# Mutating a nanobody against endoribonuclease YbeY

The target is endoribonuclease YbeY from Clostridia.

Target sequence: MEIFIENIQDKIEITDEILELMEKAIKMCLEHEKFEYPYEVSIILTDNEKIREINYEQRNIDKPTDVLSFPIVDMYDGVIKSSQGDFDLDEGRIILGDILISMEKAKEQSMEYGHSFERELIFLLTHGVFHLLGYDHDTPEREKKMFEKQEAILKSLNLERN

Starting nanobody, numbered sequentially along the chain: QVQLVESGGGLVRPGGSLRLSCAASGSISSFSRVGWYRQAPGKQRELVARIILLGVLIYADSVKGRFTISRDNAKNAVYLQMNSLKPEDTAVYYCNAQTRAPGGESYWGQGTQVTVSS

The two are predicted to dock like this:
Amino acid sequence: MEIFIENIQDKIEITDEILELMEKAIKMCLEHEKFEYPYEVSIILTDNEKIREINYEQRNIDKPTDVLSFPIVDMYDGVIKSSQGDFDLDEGRIILGDILISMEKAKEQSMEYGHSFERELIFLLTHGVFHLLGYDHDTPEREKKMFEKQEAILKSLNLERN
Amino acid sequence: QVQLVESGGGLVRPGGSLRLSCAASGSISSFSRVGWYRQAPGKQRELVARIILLGVLIYADSVKGRFTISRDNAKNAVYLQMNSLKPEDTAVYYCNAQTRAPGGESYWGQGTQVTVSS
């Protein structure tokens, strides 16, 4: 597997400990889902201004948001639906997609919710990863299921709510 | 509907340079990913370089510092500048462009041969 984490913002300091935690969290999500293919995923750590620009360009919403996910492989609830958009399953790694996280929004939300920055960042990251795996929160039942999966990962990392 | 055509491959000695071009038959400005992959005989296709969202550049470790990817949306073109070429760079090089949609369209060129040999 290959996990690319690219920092393009200078508002929030990124430590090696945070990067290691992010990589661990991604691996745990894929392991929890028993995703057995080699994979790639890209995480872009950005700021409110840049994520707002993408949110406007892609979704026609001129506001910052906390996380955006851009799936490449077509999945539903952790199961691959089609092999044709995924770079030939036989010839390479599955490219799951891209996740953009506003580090500013993560910090703002951690302070608003009374959580550590690390917990909020990993919550947003796991949210993005499960979206790439075809989970969604379009119904109350699916929302609960997705949240439970995210909380299980956070618990395993000793980042559960207090 | 988009065709990608690579050019600029050829035979070059070790330490030489080549510039690959990928011409698209239509607009590439809406593609979230554009890049170059390569495949050597008997090996799997591998990433060389790609441009993703926000203009972020990703390079394979084996080419960092030697290769430079760029795009020109006005010309609907993607480029790969290859410097300090090594025999291990010998492969067919493919241009690739991808849309953002889940299960979205992925377009590949036919490839251009690069051979680095004494």
């Amino acid at each position: 597997m290959e996990i690319f984490i690219e920092n393009i913002q200078d508002k929030i300091e990124i430590t090696d400990e945070i990067l290691e935690l992010m990589e661990k969290a991604i691996k745990m999500c894929l392991e929890h889902e028993k995703f057995e293919y080699p994979y790639e995923v890209s995480i872009i750590l950005t700021d409110n201004e840049k994520i707002r620009e993408i949110n406007y360009e892609q979704r026609n919403i001129d506001k910052p948001t906390d996380v955006l996910s851009f799936p490449i492989v077509d999945m539903y609830d952790g199961v691959i639906k089609s092999s044709q958009g995924d770079f030939d399953l036989d010839e390479g790694r599955i490219i799951l997609g891209d996740i953009l996280i506003s580090m500013e929004k993560a910090k703002e939300q951690s302070m608003e919710y009374g959580h550590s920055f690390e917990r909020e960042l990993i919550f947003l990251l796991t949210h993005g990863v499960f979206h790439l795996l075809g989970y969604d929160h379009d119904t109350p039942e699916r929302e609960k299921k997705m949240f439970e999966k995210q909380e299980a990962i956070l618990k395993s990392l000793n980042l559960e709510r207090n | 509907q988009v065709q990608l055509v690579e050019s600029g491959g050829g035979l070059v000695r070790p330490g030489g340079s080549l510039r690959l071009s990928c011409a698209a038959s239509g607009s590439i400005s809406s593609f979230s990913r554009v890049g170059w992959y390569r495949q050597a005989p008997g090996k799997q296709r591998e990433l060389v370089a790609r441009i993703i969202l926000l203009g972020v550049l990703i390079y394979a470790d084996s080419v960092k510092g030697r290769f430079t990817i760029s795009r020109d949306n006005a010309k609907n073109a993607v480029y790969l500048q290859m410097n300090s070429l090594k025999p291990e760079d010998t492969a067919v090089y493919y241009c690739n462009a991808q849309t953002r949609a889940p299960g979205g369209e992925s377009y590949w060129g036919q490839g251009t041969q690069v051979t680095v040999s004494s």

All structures and binding outcomes here are computed predictions, not measurements.

## Round 1: R33K

Arg33, in the nanobody's CDR1, rests against target Ile72 and forms a salt bridge with target Asp98. R33K gives a worse predicted binder, so arginine stays.

The variant cannot be placed reliably on the target, leaving its contacts unknown. Since lysine is also positive, charge alone appears insufficient here.

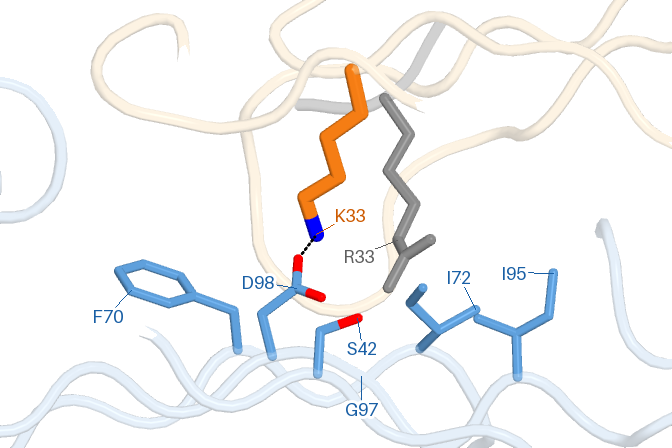
R33K, with the old side chain gray, the new one orange, and target residues including Ile72 and Asp98 blue. Throughout, dashed lines are the polar contacts of just the one model drawn; the discussion ignores those that don't recur across predictions.

## Round 2: G103L

Gly103 in CDR3 only grazes target Ile72. G103L is likely a wash and is not kept.

Leucine finds no stable partner, while contacts elsewhere are both gained and lost. The added hydrophobic surface probably earns nothing because the target does not bury it.

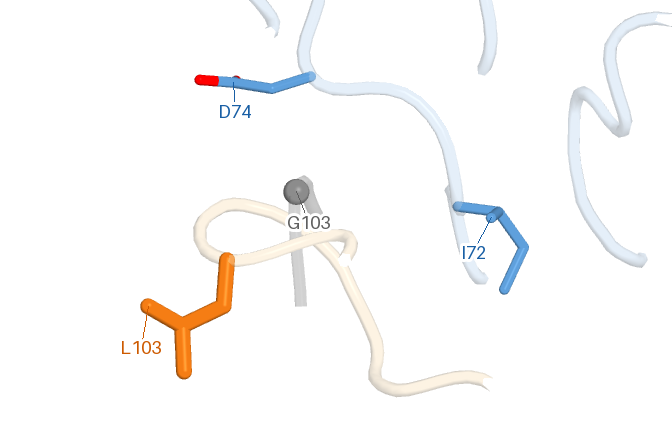
G103L beside target Ile72 and Asp74.

## Round 3: I58Q

Ile58 in CDR2 lies against Phe4 on a target strand. The I58Q variant outperforms the parent sequence in predicted binding and becomes the new parent.

Glutamine keeps the Phe4 contact and adds a hydrogen bond to target Ser42. It plausibly suits this partly polar surface by combining a nonpolar stem with an amide tip.

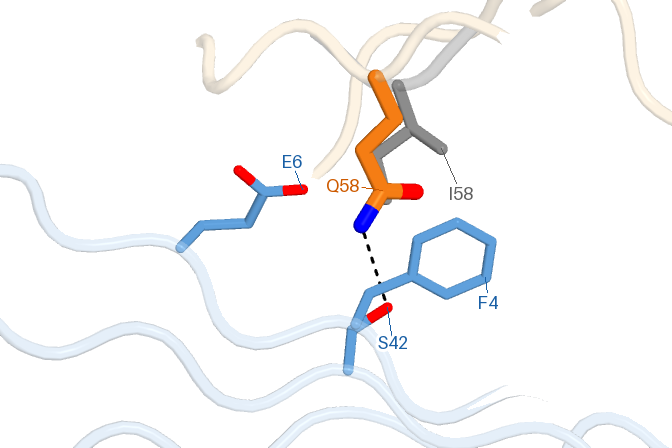
I58Q with target Phe4, Glu6 and Ser42.

## Round 4: P102R

Pro102 in CDR3 sits against target Pro71. P102R brings no real change in predicted binding, so proline remains.

Arginine touches target Pro71 and Asp74 and hydrogen-bonds to the target backbone at Val73, Met75 and His131. The cost of ordering and desolvating a long, charged side chain may cancel these gains.

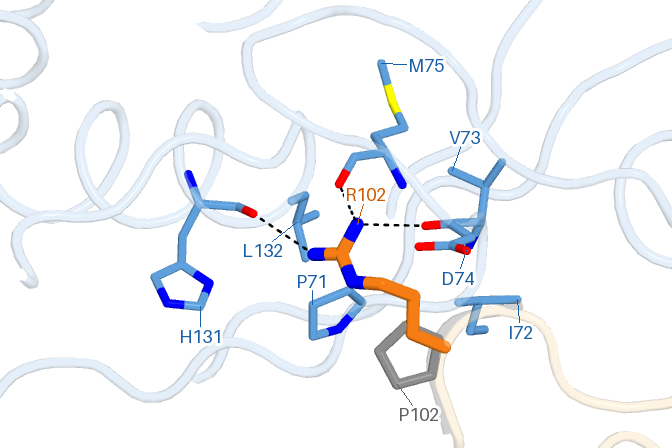
P102R among target residues including Pro71, Val73, Asp74, Met75 and His131.

## Round 5: S32D

Ser32 in CDR1 has no consistent contact with the target. S32D is predicted to be a wash and is set aside.

Aspartate also goes unpartnered, which probably explains why its charge matters so little.

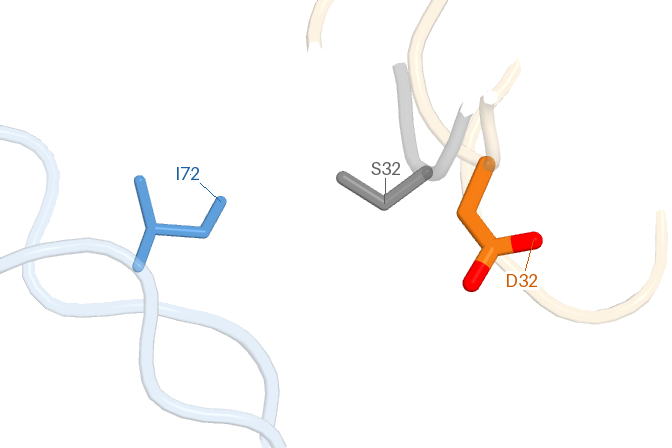
S32D with target Ile72.

## Round 6: Q58T

The nanobody's Gln58 touches target Phe4 and hydrogen-bonds to target Ser42. The Q58T variant underperforms the parent sequence in modelled binding and is dropped.

Threonine still meets Phe4 but bonds to target Glu6 instead. It may be too short to reach Ser42, and a new bond to that serine from nanobody Arg50 apparently does not compensate.

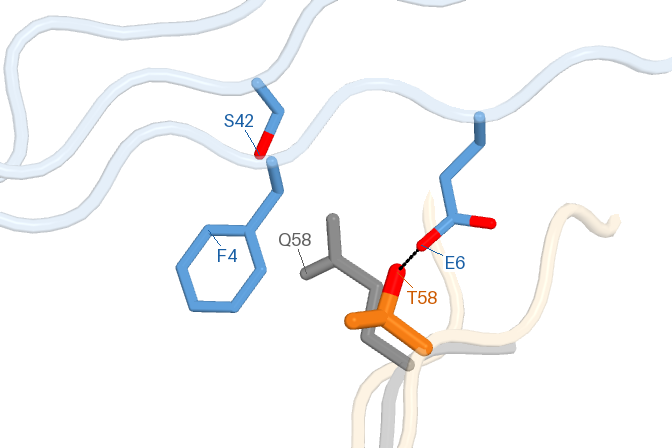
Q58T with target Phe4, Glu6 and Ser42.

## Round 7: E105Q

Glu105 in CDR3 just brushes target Gly85. E105Q leaves computed binding essentially unchanged, and glutamate stays.

Glutamine makes no lasting contact, suggesting that this peripheral charge neither helps nor hinders much.

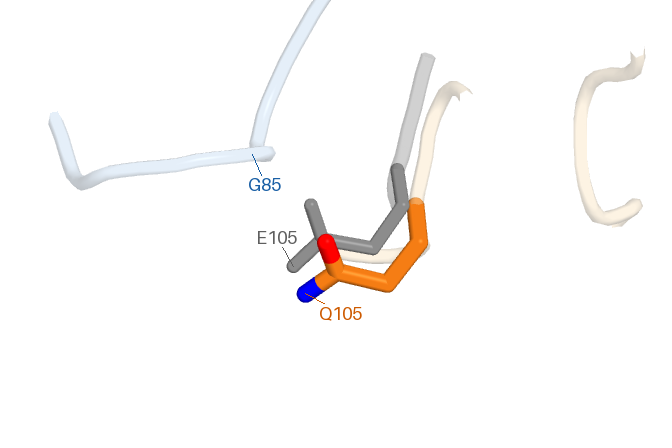
E105Q near target Gly85.

## Round 8: T99P

Thr99 in CDR3 has no stable partner on the target. T99P is likely an improvement and joins I58Q in the parent sequence.

Proline has no partner either, so direct contacts do not explain the gain. Its ring may restrict the loop to a favorable shape. Elsewhere, nanobody Leu53 trades target Asp98 for Leu100, and nanobody Leu54 gains target Thr46 and Lys50.

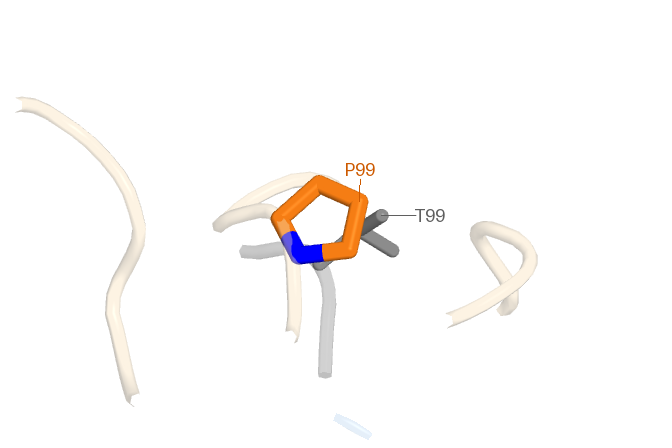
T99P, with no target residue near enough to draw.

## Round 9: A101V

Ala101 in CDR3 makes no sustained target contact. The A101V variant's predicted binding parallels that of the parent sequence, so alanine is retained.

Valine only skims target Ile72, probably burying too little surface to matter.

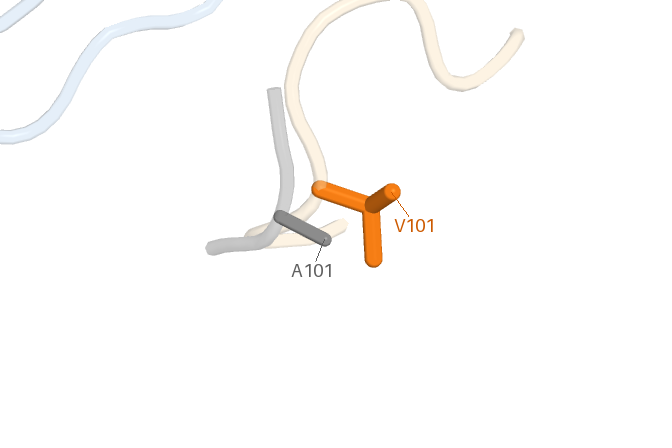
A101V, with no target residue close enough to show.

## Round 10: I52W

Ile52 in CDR2 nestles against Ile44 on a target strand. I52W yields a far worse predicted binder and is rejected.

Tryptophan keeps Ile44 and also reaches target Phe70, Asp98 and Leu100, but nanobody framework residues Glu46 and Leu47 lose contacts with target Glu91 and Asp90. The bulky ring may wedge the nanobody into a poorer position. Touching more residues need not mean fitting better.

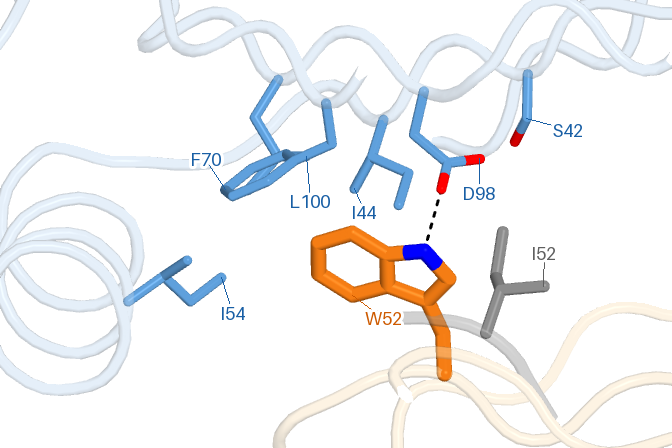
I52W among target residues including Ile44, Phe70, Asp98 and Leu100.

## Round 11: Q58I

This mutation restores the original isoleucine at nanobody position 58, where glutamine contacts target Phe4 and bonds to target Ser42. Q58I is likely a setback, so glutamine stays.

Isoleucine lies against target Phe4 and Glu6, but its side chain cannot hydrogen-bond. Both isoleucine and threonine lack the Ser42 bond and trail glutamine, supporting the inference that this bond matters.

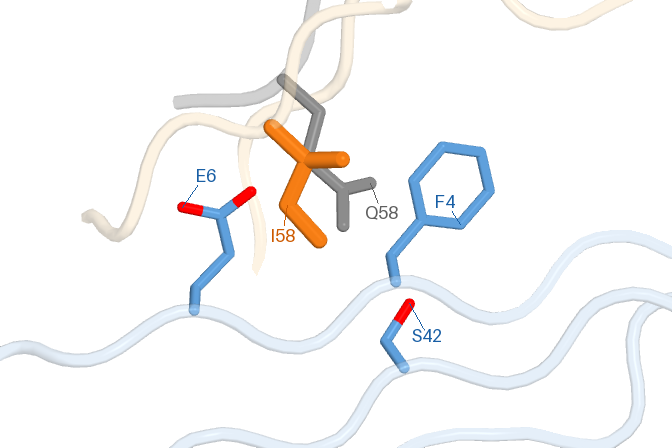
Q58I with target Phe4, Glu6 and Ser42.

## Round 12: R33M

Arg33 in CDR1 leans on target Ile72 and pairs with target Asp98. The R33M variant falls far below the parent sequence in predicted binding and is discarded.

Methionine touches target Ile72 and Ile95 but forfeits the salt bridge. Together with the lysine result, this suggests that the site needs both the charge and the shape of arginine's guanidinium group.

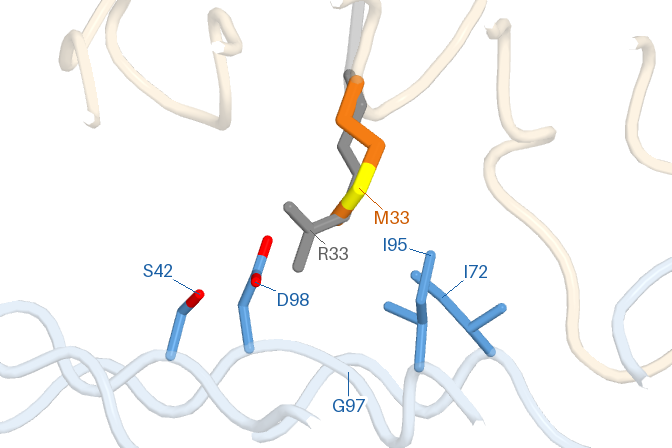
R33M with target residues including Ile72, Ile95 and Asp98.

## Round 13: S30D

Ser30 in CDR1 does not engage the target consistently. S30D makes no appreciable difference to expected binding and is not adopted.

Aspartate is similarly unengaged, and the position probably lies outside the working interface.

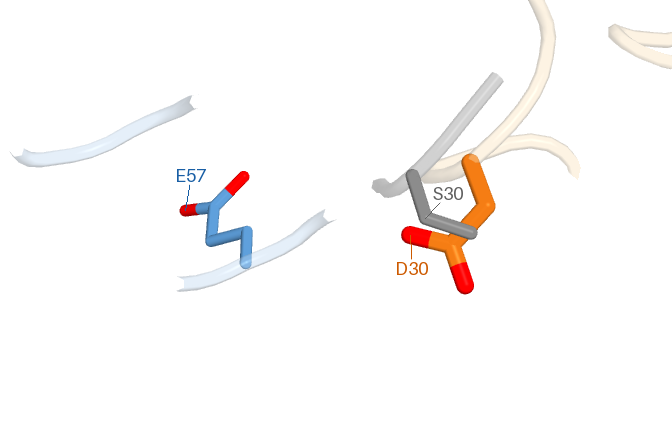
S30D with target Glu57.

## Round 14: Q98Y

Gln98 in CDR3 rests on target Ile72. Q98Y is likely a wash, so the parent sequence stands.

Tyrosine keeps Ile72, reaches target Ile95, and both touches and hydrogen-bonds to target Asp86. These residues lie in loops, where lost flexibility or desolvation could offset the gains, but the contacts alone do not explain the tie.

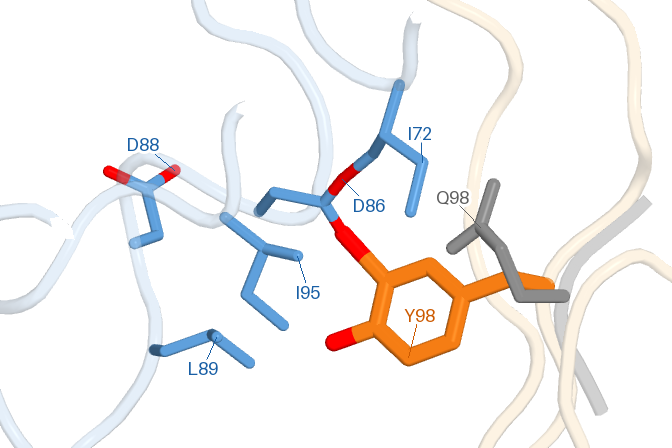
Q98Y with target residues including Ile72, Asp86 and Ile95.

## Round 15: L54E

Leu54 in CDR2 tucks among target Ile8, Thr46, Lys50, Ile54 and Leu100. The L54E variant underperforms the parent sequence in computed binding, so leucine stays.

Glutamate leaves this largely hydrophobic pocket and only grazes target Glu57 and Gln58. Some framework contacts with target Glu91 also disappear. Burying a carboxylate in the pocket is probably too costly.

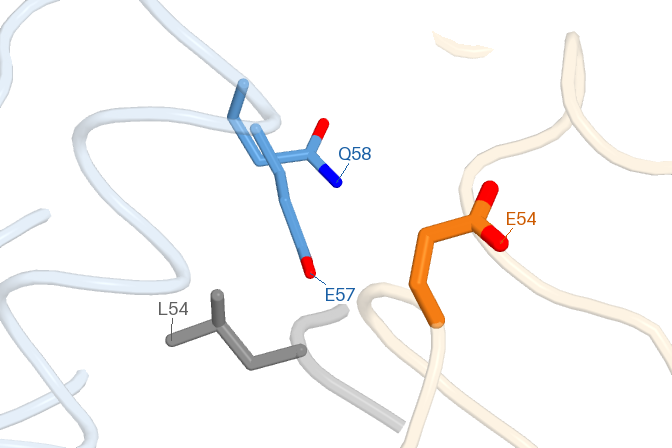
L54E, with the old binder overlaid on the new pose, near target Glu57 and Gln58.

## Round 16: R100Y

Arg100 in CDR3 forms a salt bridge with target Glu57 and lies against target Gln58. R100Y gives a better predicted binder and is carried forward.

Tyrosine instead settles against target Phe70, Ile72 and Asp98, hydrogen-bonding to the aspartate. Nanobody Phe31 gains target Gln58 and Phe70, while nanobody Gln98 bonds to the backbone of target Asp86. A ring tipped with a hydroxyl plausibly suits this hydrophobic patch with its acidic edge.

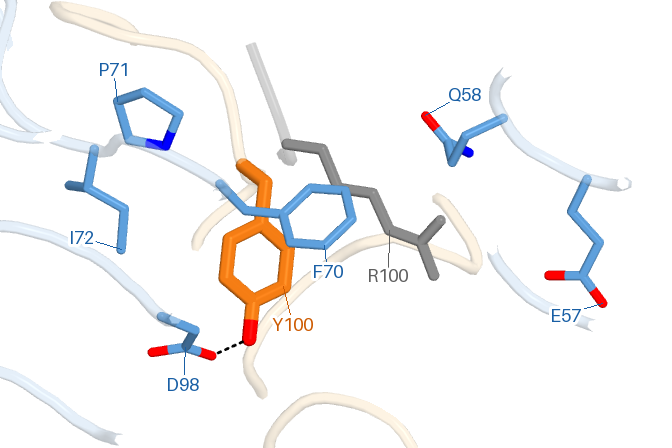
R100Y with target residues including Glu57, Gln58, Phe70, Ile72 and Asp98.

## The resulting design: I58Q+T99P+R100Y

The best design carries I58Q+T99P+R100Y. It is predicted to bind far better than the starting nanobody, and its interface is modelled with confidence.

Final sequence: QVQLVESGGGLVRPGGSLRLSCAASGSISSFSRVGWYRQAPGKQRELVARIILLGVLQYADSVKGRFTISRDNAKNAVYLQMNSLKPEDTAVYYCNAQPYAPGGESYWGQGTQVTVSS

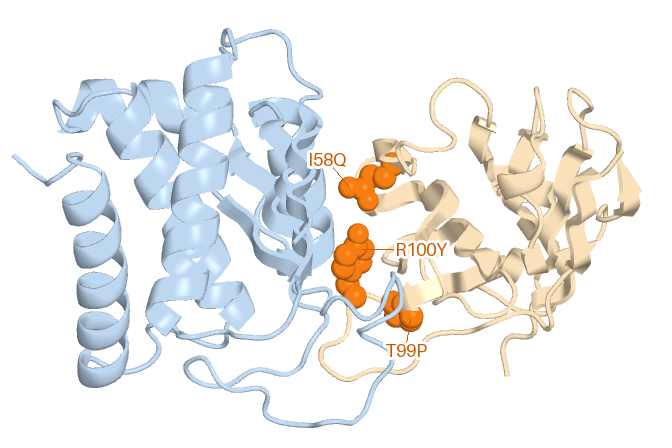
The whole final complex, with the target pale blue, the nanobody pale orange and the I58Q+T99P+R100Y side chains as orange spheres.

## What this target wants from a binder

The predictions favor hydrophobic packing combined with well-placed polar groups. Around target Phe70, Ile72 and Asp98, they favor arginine at binder position 33 and tyrosine at 100, both bonding to the aspartate. Proline is preferred at 99, perhaps for loop shape.

In CDR2, they favor a compact hydrophobic residue such as isoleucine at 52, leucine in the pocket at 54, and glutamine at 58 to span target Phe4 and Ser42. The modelled interface also includes a salt bridge from binder Arg50 to target Glu40 and framework contacts with the target's Asp86–Glu91 loop, though no mutation tests these directly.

The predictions argue against lysine or methionine at binder position 33, a bulky ring at 52, negative charge at 54, and shorter, branched side chains at 58. They show no clear benefit from the mutations tried at 30, 32, 98, 101, 102, 103 and 105, even where new contacts appear.